Q: The target is a DUF1801 domain-containing protein from Serratia, possibly just one domain of it: MVQQVRRIAAACGNGVTESVKYGGIMFAHSQFFCGVFAYRHHVTVEFGHGYRLADSHNQLEGSGQYRRHIKLHSPAEVKSKHLADYIQQAYALTTG

The starting binder is an antibody Fv: VH: EVKLVESGGDLVKPGGSLKLSCAASGFTFSNSIMSWVRQTPDKRLEWVATIFPIFSSTYYPDSVKGRFTISRDNAKNTLYLQIDSLKSEDTAIYFCARVGYGVPLDYWGQGTSVTVSS VL: DIVMTQSPATLSVTPGDRVSLSCRASQTVNLNLHWYQQKSHESPRLLIKFASELASGIPSRFSGSGSGSDFTLSINSVEPEDVGVYYCQNTRGGKYTFGGGTKLEIK

Co-folded model of the target and the binder:
């Protein structure tokens, strides 16, 4: 699951960088747009500005003002939860 | 500088088809979410299609679903809109725009005019 | 679908006036509300994103406010080049709906 997220984030564009922080991998293009964190039974993808993303598939979780996340319990959920569309939107926020 | 140039607008009869093109430059097209928005003669704006770069996911409003097809050719830096079964209400200026699907449209082309008339 | 209602339909002002344009959503759109300017014979241009953030290159006389269902675009001192039509846009849930526009005219 983590490697699937890394491939999607890297494919968003040239200049996407990774850094290891807070027990996970943070992805940036001029600024961070998402991170991936592995736990015992799931993987969490976090969006620092998740409140701005279109949640047309109702996959975003989180009750805070800005942050949202998506939990992945299997590799199949990367596709079934439309993760690539959420990551691409988050990347797009850094290009403007 | 970001530049979007639409072409392919024409006068067509109801039931006809058109393929619109949008040539993109000044940014990495292959990484961009792209949209089409039309402006009807009464000056109203209506979103009609969005395509994502990874996996090429596509989204449409119900008003055009099944008749309109958005596509892209990343090698040619070109966005397309295939418009089938044209109706009089499809008469509009069609704009190519960058970004969309929850993110605002930060760059727009100049538009190409489609007229559907008997 | 979320209906976006803009008022007034037309606003005639004198240069230097402070003006406010209203946009109301039929349901909450949180902060997923954007403003565009369209001058005569031009394509729309992004002015304000996410209710209150100025887009790149937009003069500071423009500002946006509001959240949920009631939003305002303000111009604190209208310039002659501000003539045009102003559209609000909802992007909540990936469904894009535009308001009908407010035409700004100079007397």

Where does it sit?

A: On a largely helical surface spanning target residues 8–14, 51–57 and 82–96. Binder residues are marked HC (heavy chain) or LC (light chain), numbered sequentially along each chain; unmarked residues are the target's. All structures and outcomes here are computed, not measured.

Q: Is swapping HC tyrosine 101 to leucine, with LC glycine 93 to aspartate, likely to hurt the interaction?

A: Yes, it likely does. In CDR-H3, leucine meets Gly96 where tyrosine has no steady contact. LC position 93 still only grazes Asp55 and Ser56, while LC Arg92 gains a backbone hydrogen bond with Asp55. These contacts don't explain the loss.

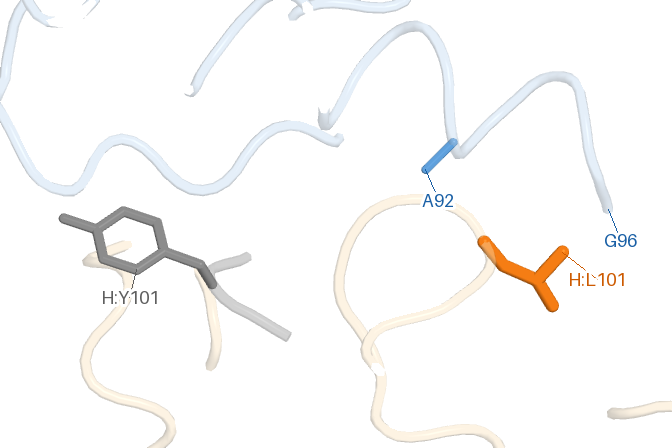
HC tyrosine 101 to leucine, overlaid near Ala92 and Gly96, with the old side chain gray, the new orange and target residues blue. The close-ups each come from a single predicted structure, whose polar contacts are dashed; a bond that most other predictions lack is treated as absent in the text.

Q: True or false: HC phenylalanine 52 to isoleucine, with LC lysine 95 to proline, changes binding very little.

A: False; predicted binding deteriorates sharply. HC Phe52, in CDR-H2, rests against Asp85, Gln88 and Gln89, whereas LC Lys95 has no steady contact. The variant cannot be placed reliably, and either swap could be responsible.

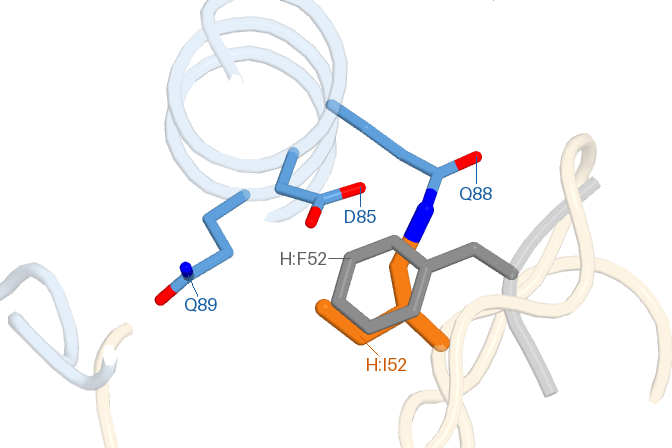
HC phenylalanine 52 to isoleucine, with Asp85, Gln88 and Gln89.

Q: Would HC phenylalanine 52 to valine alone be a gain or a loss?

A: A large predicted loss, with no dependable pose. Valine is probably too small to cover the three residues that the ring spans.

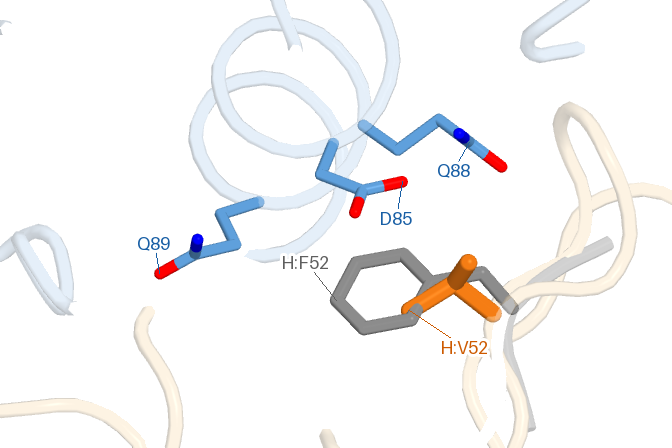
HC phenylalanine 52 to valine, overlaid on the earlier pose by Asp85, Gln88 and Gln89.

Q: Say whether LC phenylalanine 50 to arginine hurts or helps.

A: It hurts the prediction badly, leaving the pose uncertain. This CDR-L2 ring lies against Arg52 and Leu93, so arginine plausibly sacrifices packing and puts like charges together.

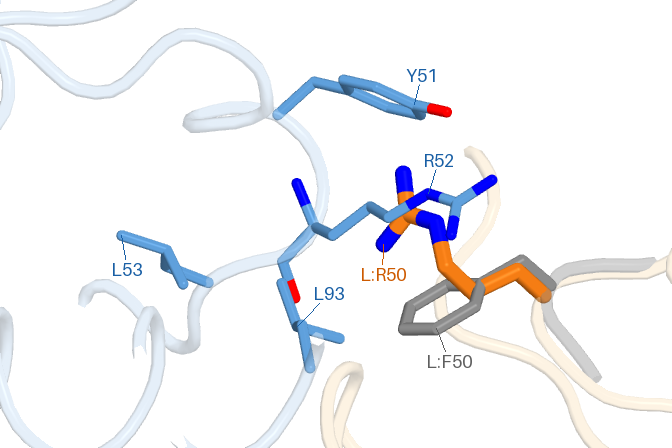
LC phenylalanine 50 to arginine, overlaid on the earlier pose by Arg52 and Leu93.

Q: Is LC phenylalanine 50 to tyrosine likely to hurt?

A: No, the interaction probably stays about the same. Tyrosine keeps both contacts and hydrogen-bonds to the Arg52 backbone, while HC Gly102 gains a backbone bond with Ala92. The ring seems to matter more than these additions, and phenylalanine stays.

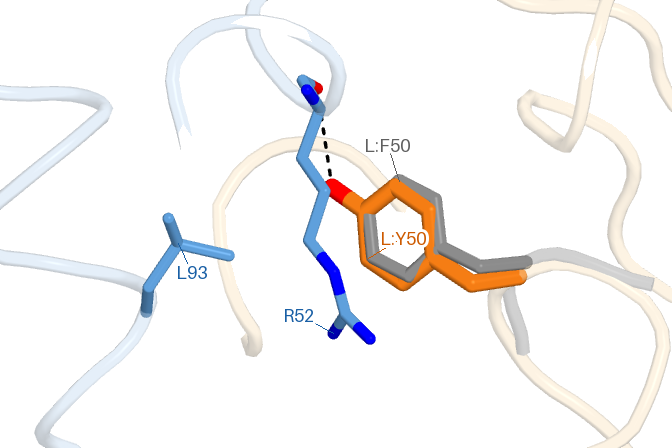
LC phenylalanine 50 to tyrosine, with Arg52 and Leu93.

Q: True or false: HC phenylalanine 52 to glutamate changes binding very little.

A: False; modelled binding falls steeply, and no trustworthy pose emerges. Glutamate removes the broad ring and may also repel Asp85.

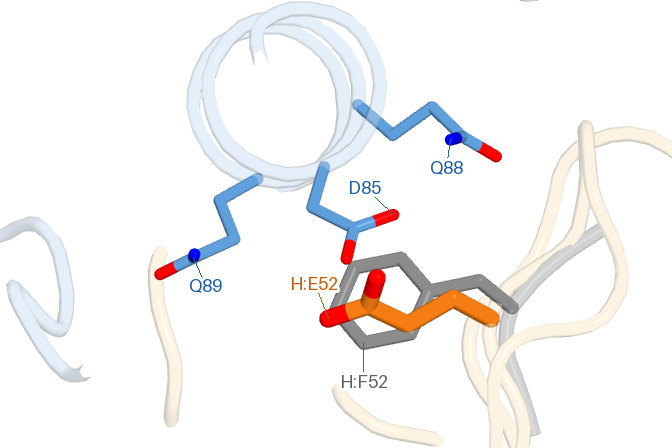
HC phenylalanine 52 to glutamate, overlaid on the earlier pose by Asp85, Gln88 and Gln89.

Q: Would HC valine 99 to arginine be a gain or a loss?

A: Neither, by prediction. This CDR-H3 valine only brushes Ala92, and arginine only brushes Ala54 and Gln89, so little seems to be at stake. Valine stays.

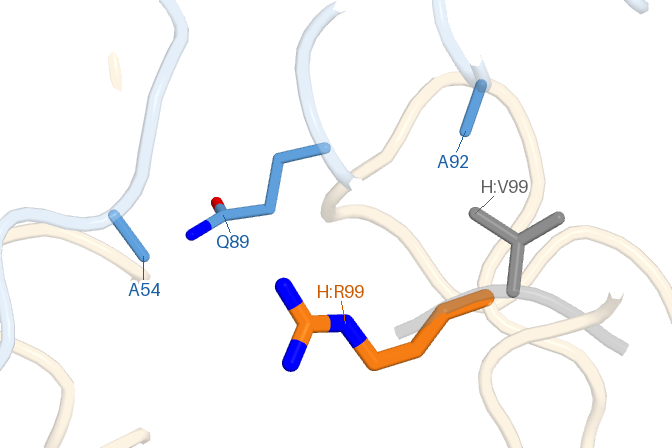
HC valine 99 to arginine, with Ala54, Gln89 and Ala92.

Q: Say whether LC glycine 93 to asparagine hurts or helps.

A: It helps predicted binding and becomes the running best. Like glycine, asparagine hardly reaches Asp55 and Ser56, but neighbouring LC Arg92 gains the backbone bond with Asp55. Replacing flexible glycine may steady CDR-L3. The earlier aspartate variant makes that bond too, so the bond alone guarantees nothing.

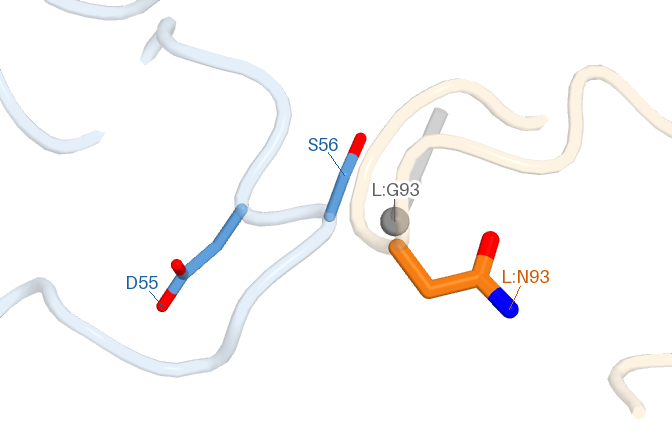
LC glycine 93 to asparagine, with Asp55 and Ser56.

Q: Is HC proline 53 to tyrosine likely to hurt?

A: No, it should actually help, and it joins the running best. Proline touches only Gln88. Tyrosine packs against both Cys12 and Gln88, hydrogen-bonds to the Cys12 backbone, and bonds to Gln88 through its own backbone, which now has the amide hydrogen proline lacks. HC Ile33 also reaches Gln88, and HC Ile54 reaches Ile8.

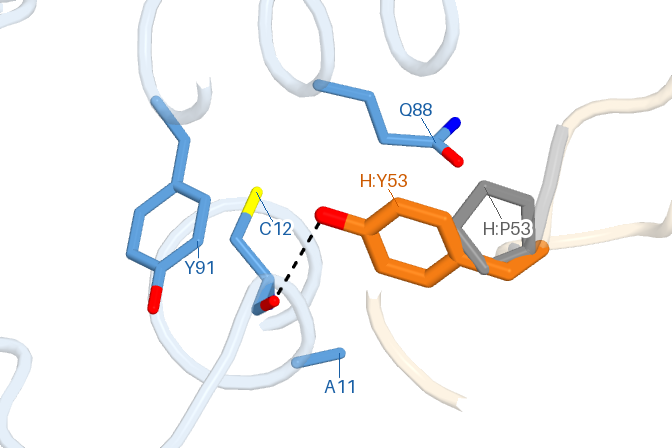
HC proline 53 to tyrosine, with Ala11, Cys12, Gln88 and Tyr91.

Q: True or false: compared with the running best, HC tyrosine 53 to arginine changes binding very little.

A: False; computed binding deteriorates greatly. Arginine retains the packing partners and the Gln88 bond, while its side-chain bond moves to the Ala11 backbone. With contacts so similar, the likely problem is a flexible, charged chain replacing a flat ring.

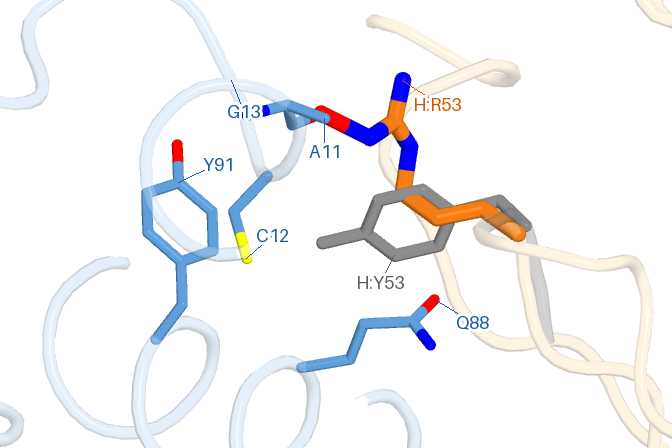
HC tyrosine 53 to arginine, with Ala11, Cys12 and Gln88.

Q: Would HC tyrosine 53 to lysine be a gain or a loss?

A: A large predicted loss. Lysine also bonds to the Ala11 backbone and keeps the Gln88 bond, but packs only against Cys12. HC Ile54 picks up Ala84, apparently without compensating for the missing ring.

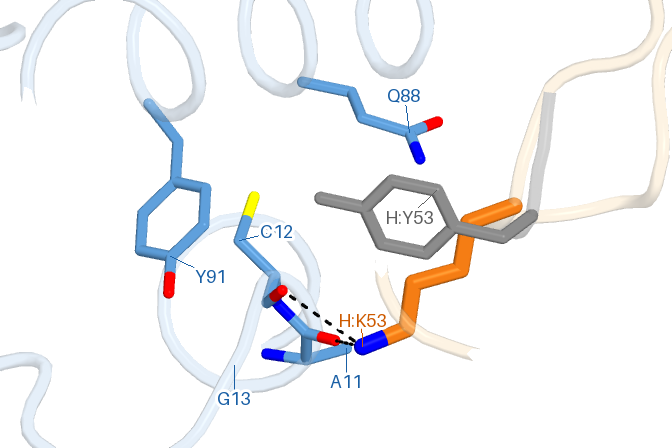
HC tyrosine 53 to lysine, with Ala11, Cys12 and Gln88.

Q: Say whether HC asparagine 31 to serine hurts or helps.

A: Neither, in the prediction. This CDR-H1 asparagine sits against Cys12 and Gly13 and bonds to the Cys12 backbone, whereas serine scarcely touches them. Those contacts appear dispensable, though asparagine stays.

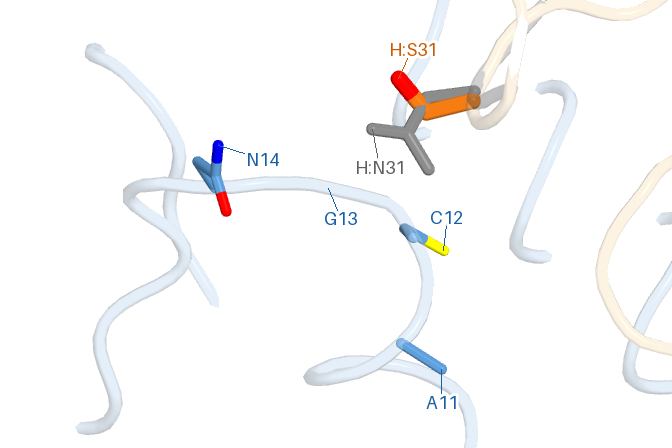
HC asparagine 31 to serine, with Cys12 and Gly13.

Q: Is HC isoleucine 54 to serine, with LC arginine 92 to glutamine, likely to hurt?

A: Yes, it likely hurts a great deal. Serine still hydrogen-bonds to Gln88 but loses isoleucine's packing against Ile8, Ala11, Cys12 and Gln88. Glutamine loses the backbone bond with Asp55. Uncovering that largely hydrophobic patch could be costly, but the swaps' effects cannot be separated.

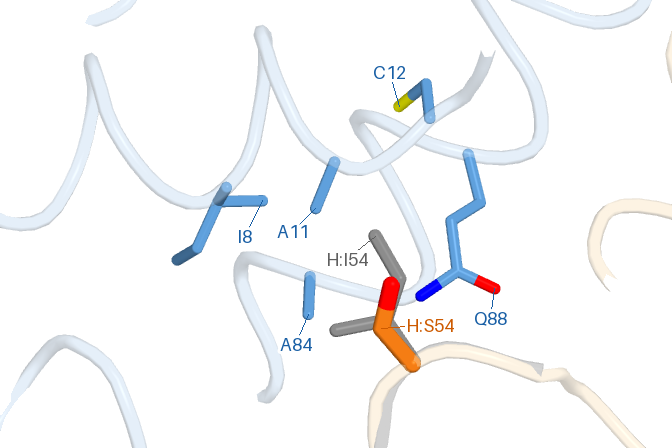
HC isoleucine 54 to serine, with Ile8, Ala11, Cys12 and Gln88.

Q: True or false: LC asparagine 93 to threonine changes binding very little.

A: True, as modelled. Both small polar residues merely skim Asp55 and Ser56, and the running best is unchanged.

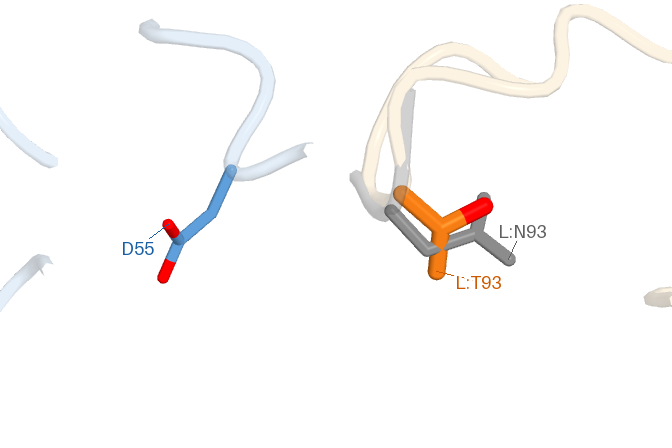
LC asparagine 93 to threonine, with Asp55.

Q: Would HC aspartate 106 to serine, together with LC asparagine 93 to threonine, be a gain or a loss?

A: A predicted gain, and both enter the running best. Threonine alone makes little difference, which points to serine. Neither residue at HC 106 contacts the target steadily, yet HC Arg98 now bonds to the Gly96 backbone, HC Val99 packs against Ala92, and HC Tyr101 makes a backbone bond with Ala92. Removing the acid may free HC Arg98 and let CDR-H3 settle.

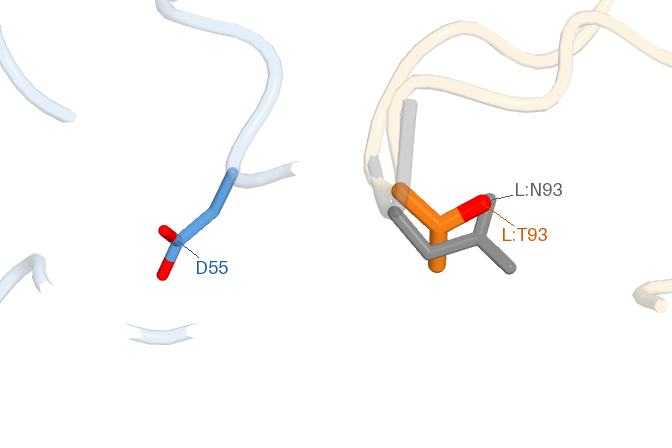
LC asparagine 93 to threonine in the paired variant, with Asp55.

Q: Say whether HC phenylalanine 52 to isoleucine, with HC tyrosine 101 to leucine, hurts or helps.

A: It hurts predicted binding. Isoleucine keeps Asp85 and Gln88 but loses Gln89. Leucine trades tyrosine's backbone bonds with Ala92 and Thr95, and its packing against Thr95 and Gly96, for contact with Gln89. HC Gly102 and Val103 also meet Gln89, while HC Arg98 and Val99 lose their contacts. CDR-H3 appears to shift, but neither swap can be singled out.

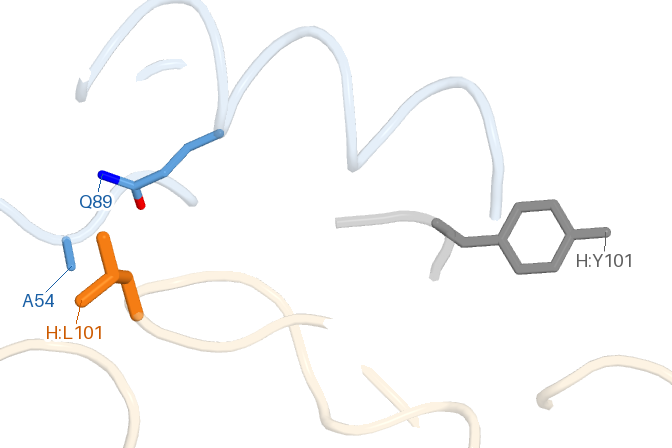
HC tyrosine 101 to leucine, overlaid near Ala54 and Gln89.

Q: Is HC phenylalanine 52 to valine, with HC tyrosine 59 to leucine, likely to hurt?

A: Yes, probably severely. Valine reaches only Gln88. Leucine gives up tyrosine's hydrogen bonds and packing with His57 and Asp85, and only grazes Ser56. HC Tyr101 moves to Ser56 and Asp85, while HC Arg98 and Val99 let go. Valine already does badly alone in the starting design, so leucine's share is unclear.

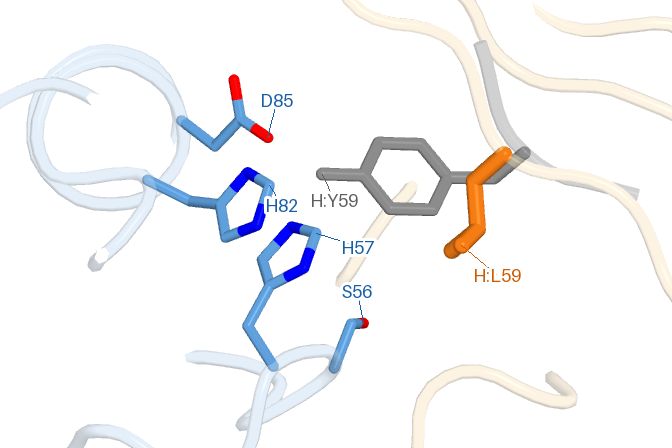
HC tyrosine 59 to leucine, with Ser56, His57 and Asp85.

Q: Which design is best overall?

A: The one carrying HC proline 53 to tyrosine, HC aspartate 106 to serine and LC glycine 93 to threonine. It has a confidently modelled interface and is predicted to bind far better than the start: VH: EVKLVESGGDLVKPGGSLKLSCAASGFTFSNSIMSWVRQTPDKRLEWVATIFYIFSSTYYPDSVKGRFTISRDNAKNTLYLQIDSLKSEDTAIYFCARVGYGVPLSYWGQGTSVTVSS VL: DIVMTQSPATLSVTPGDRVSLSCRASQTVNLNLHWYQQKSHESPRLLIKFASELASGIPSRFSGSGSGSDFTLSINSVEPEDVGVYYCQNTRTGKYTFGGGTKLEIK

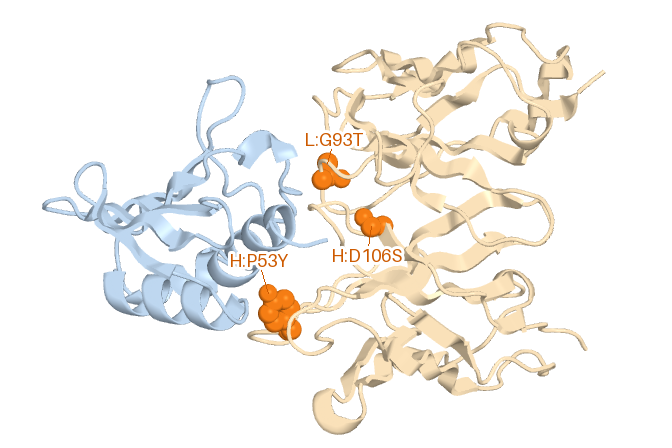
The final complex, with the target pale blue, the binder pale orange and side chains that differ from the start as orange spheres.

Q: What does this target want from a binder?

A: The predictions favor a CDR-H2 that covers the helices around Cys12 and Gln88, with phenylalanine at HC 52 and tyrosine at HC 53. Hydrophobic HC Ile54 and hydrogen-bonding HC Tyr59 look worth keeping, though the evidence comes only from paired swaps. Arg52 suits an aromatic ring at LC 50, beside its salt bridge with LC Glu53.

Indirect effects seem to count too: serine at HC 106 accompanies a closer CDR-H3 fit along Ala92 to Gly96, and a small, neutral polar residue suits LC 93. HC 31 and HC 99 tolerate the swaps tried. The predictions disfavor smaller or acidic side chains at HC 52, and positive charges in place of the rings at HC 53 and LC 50.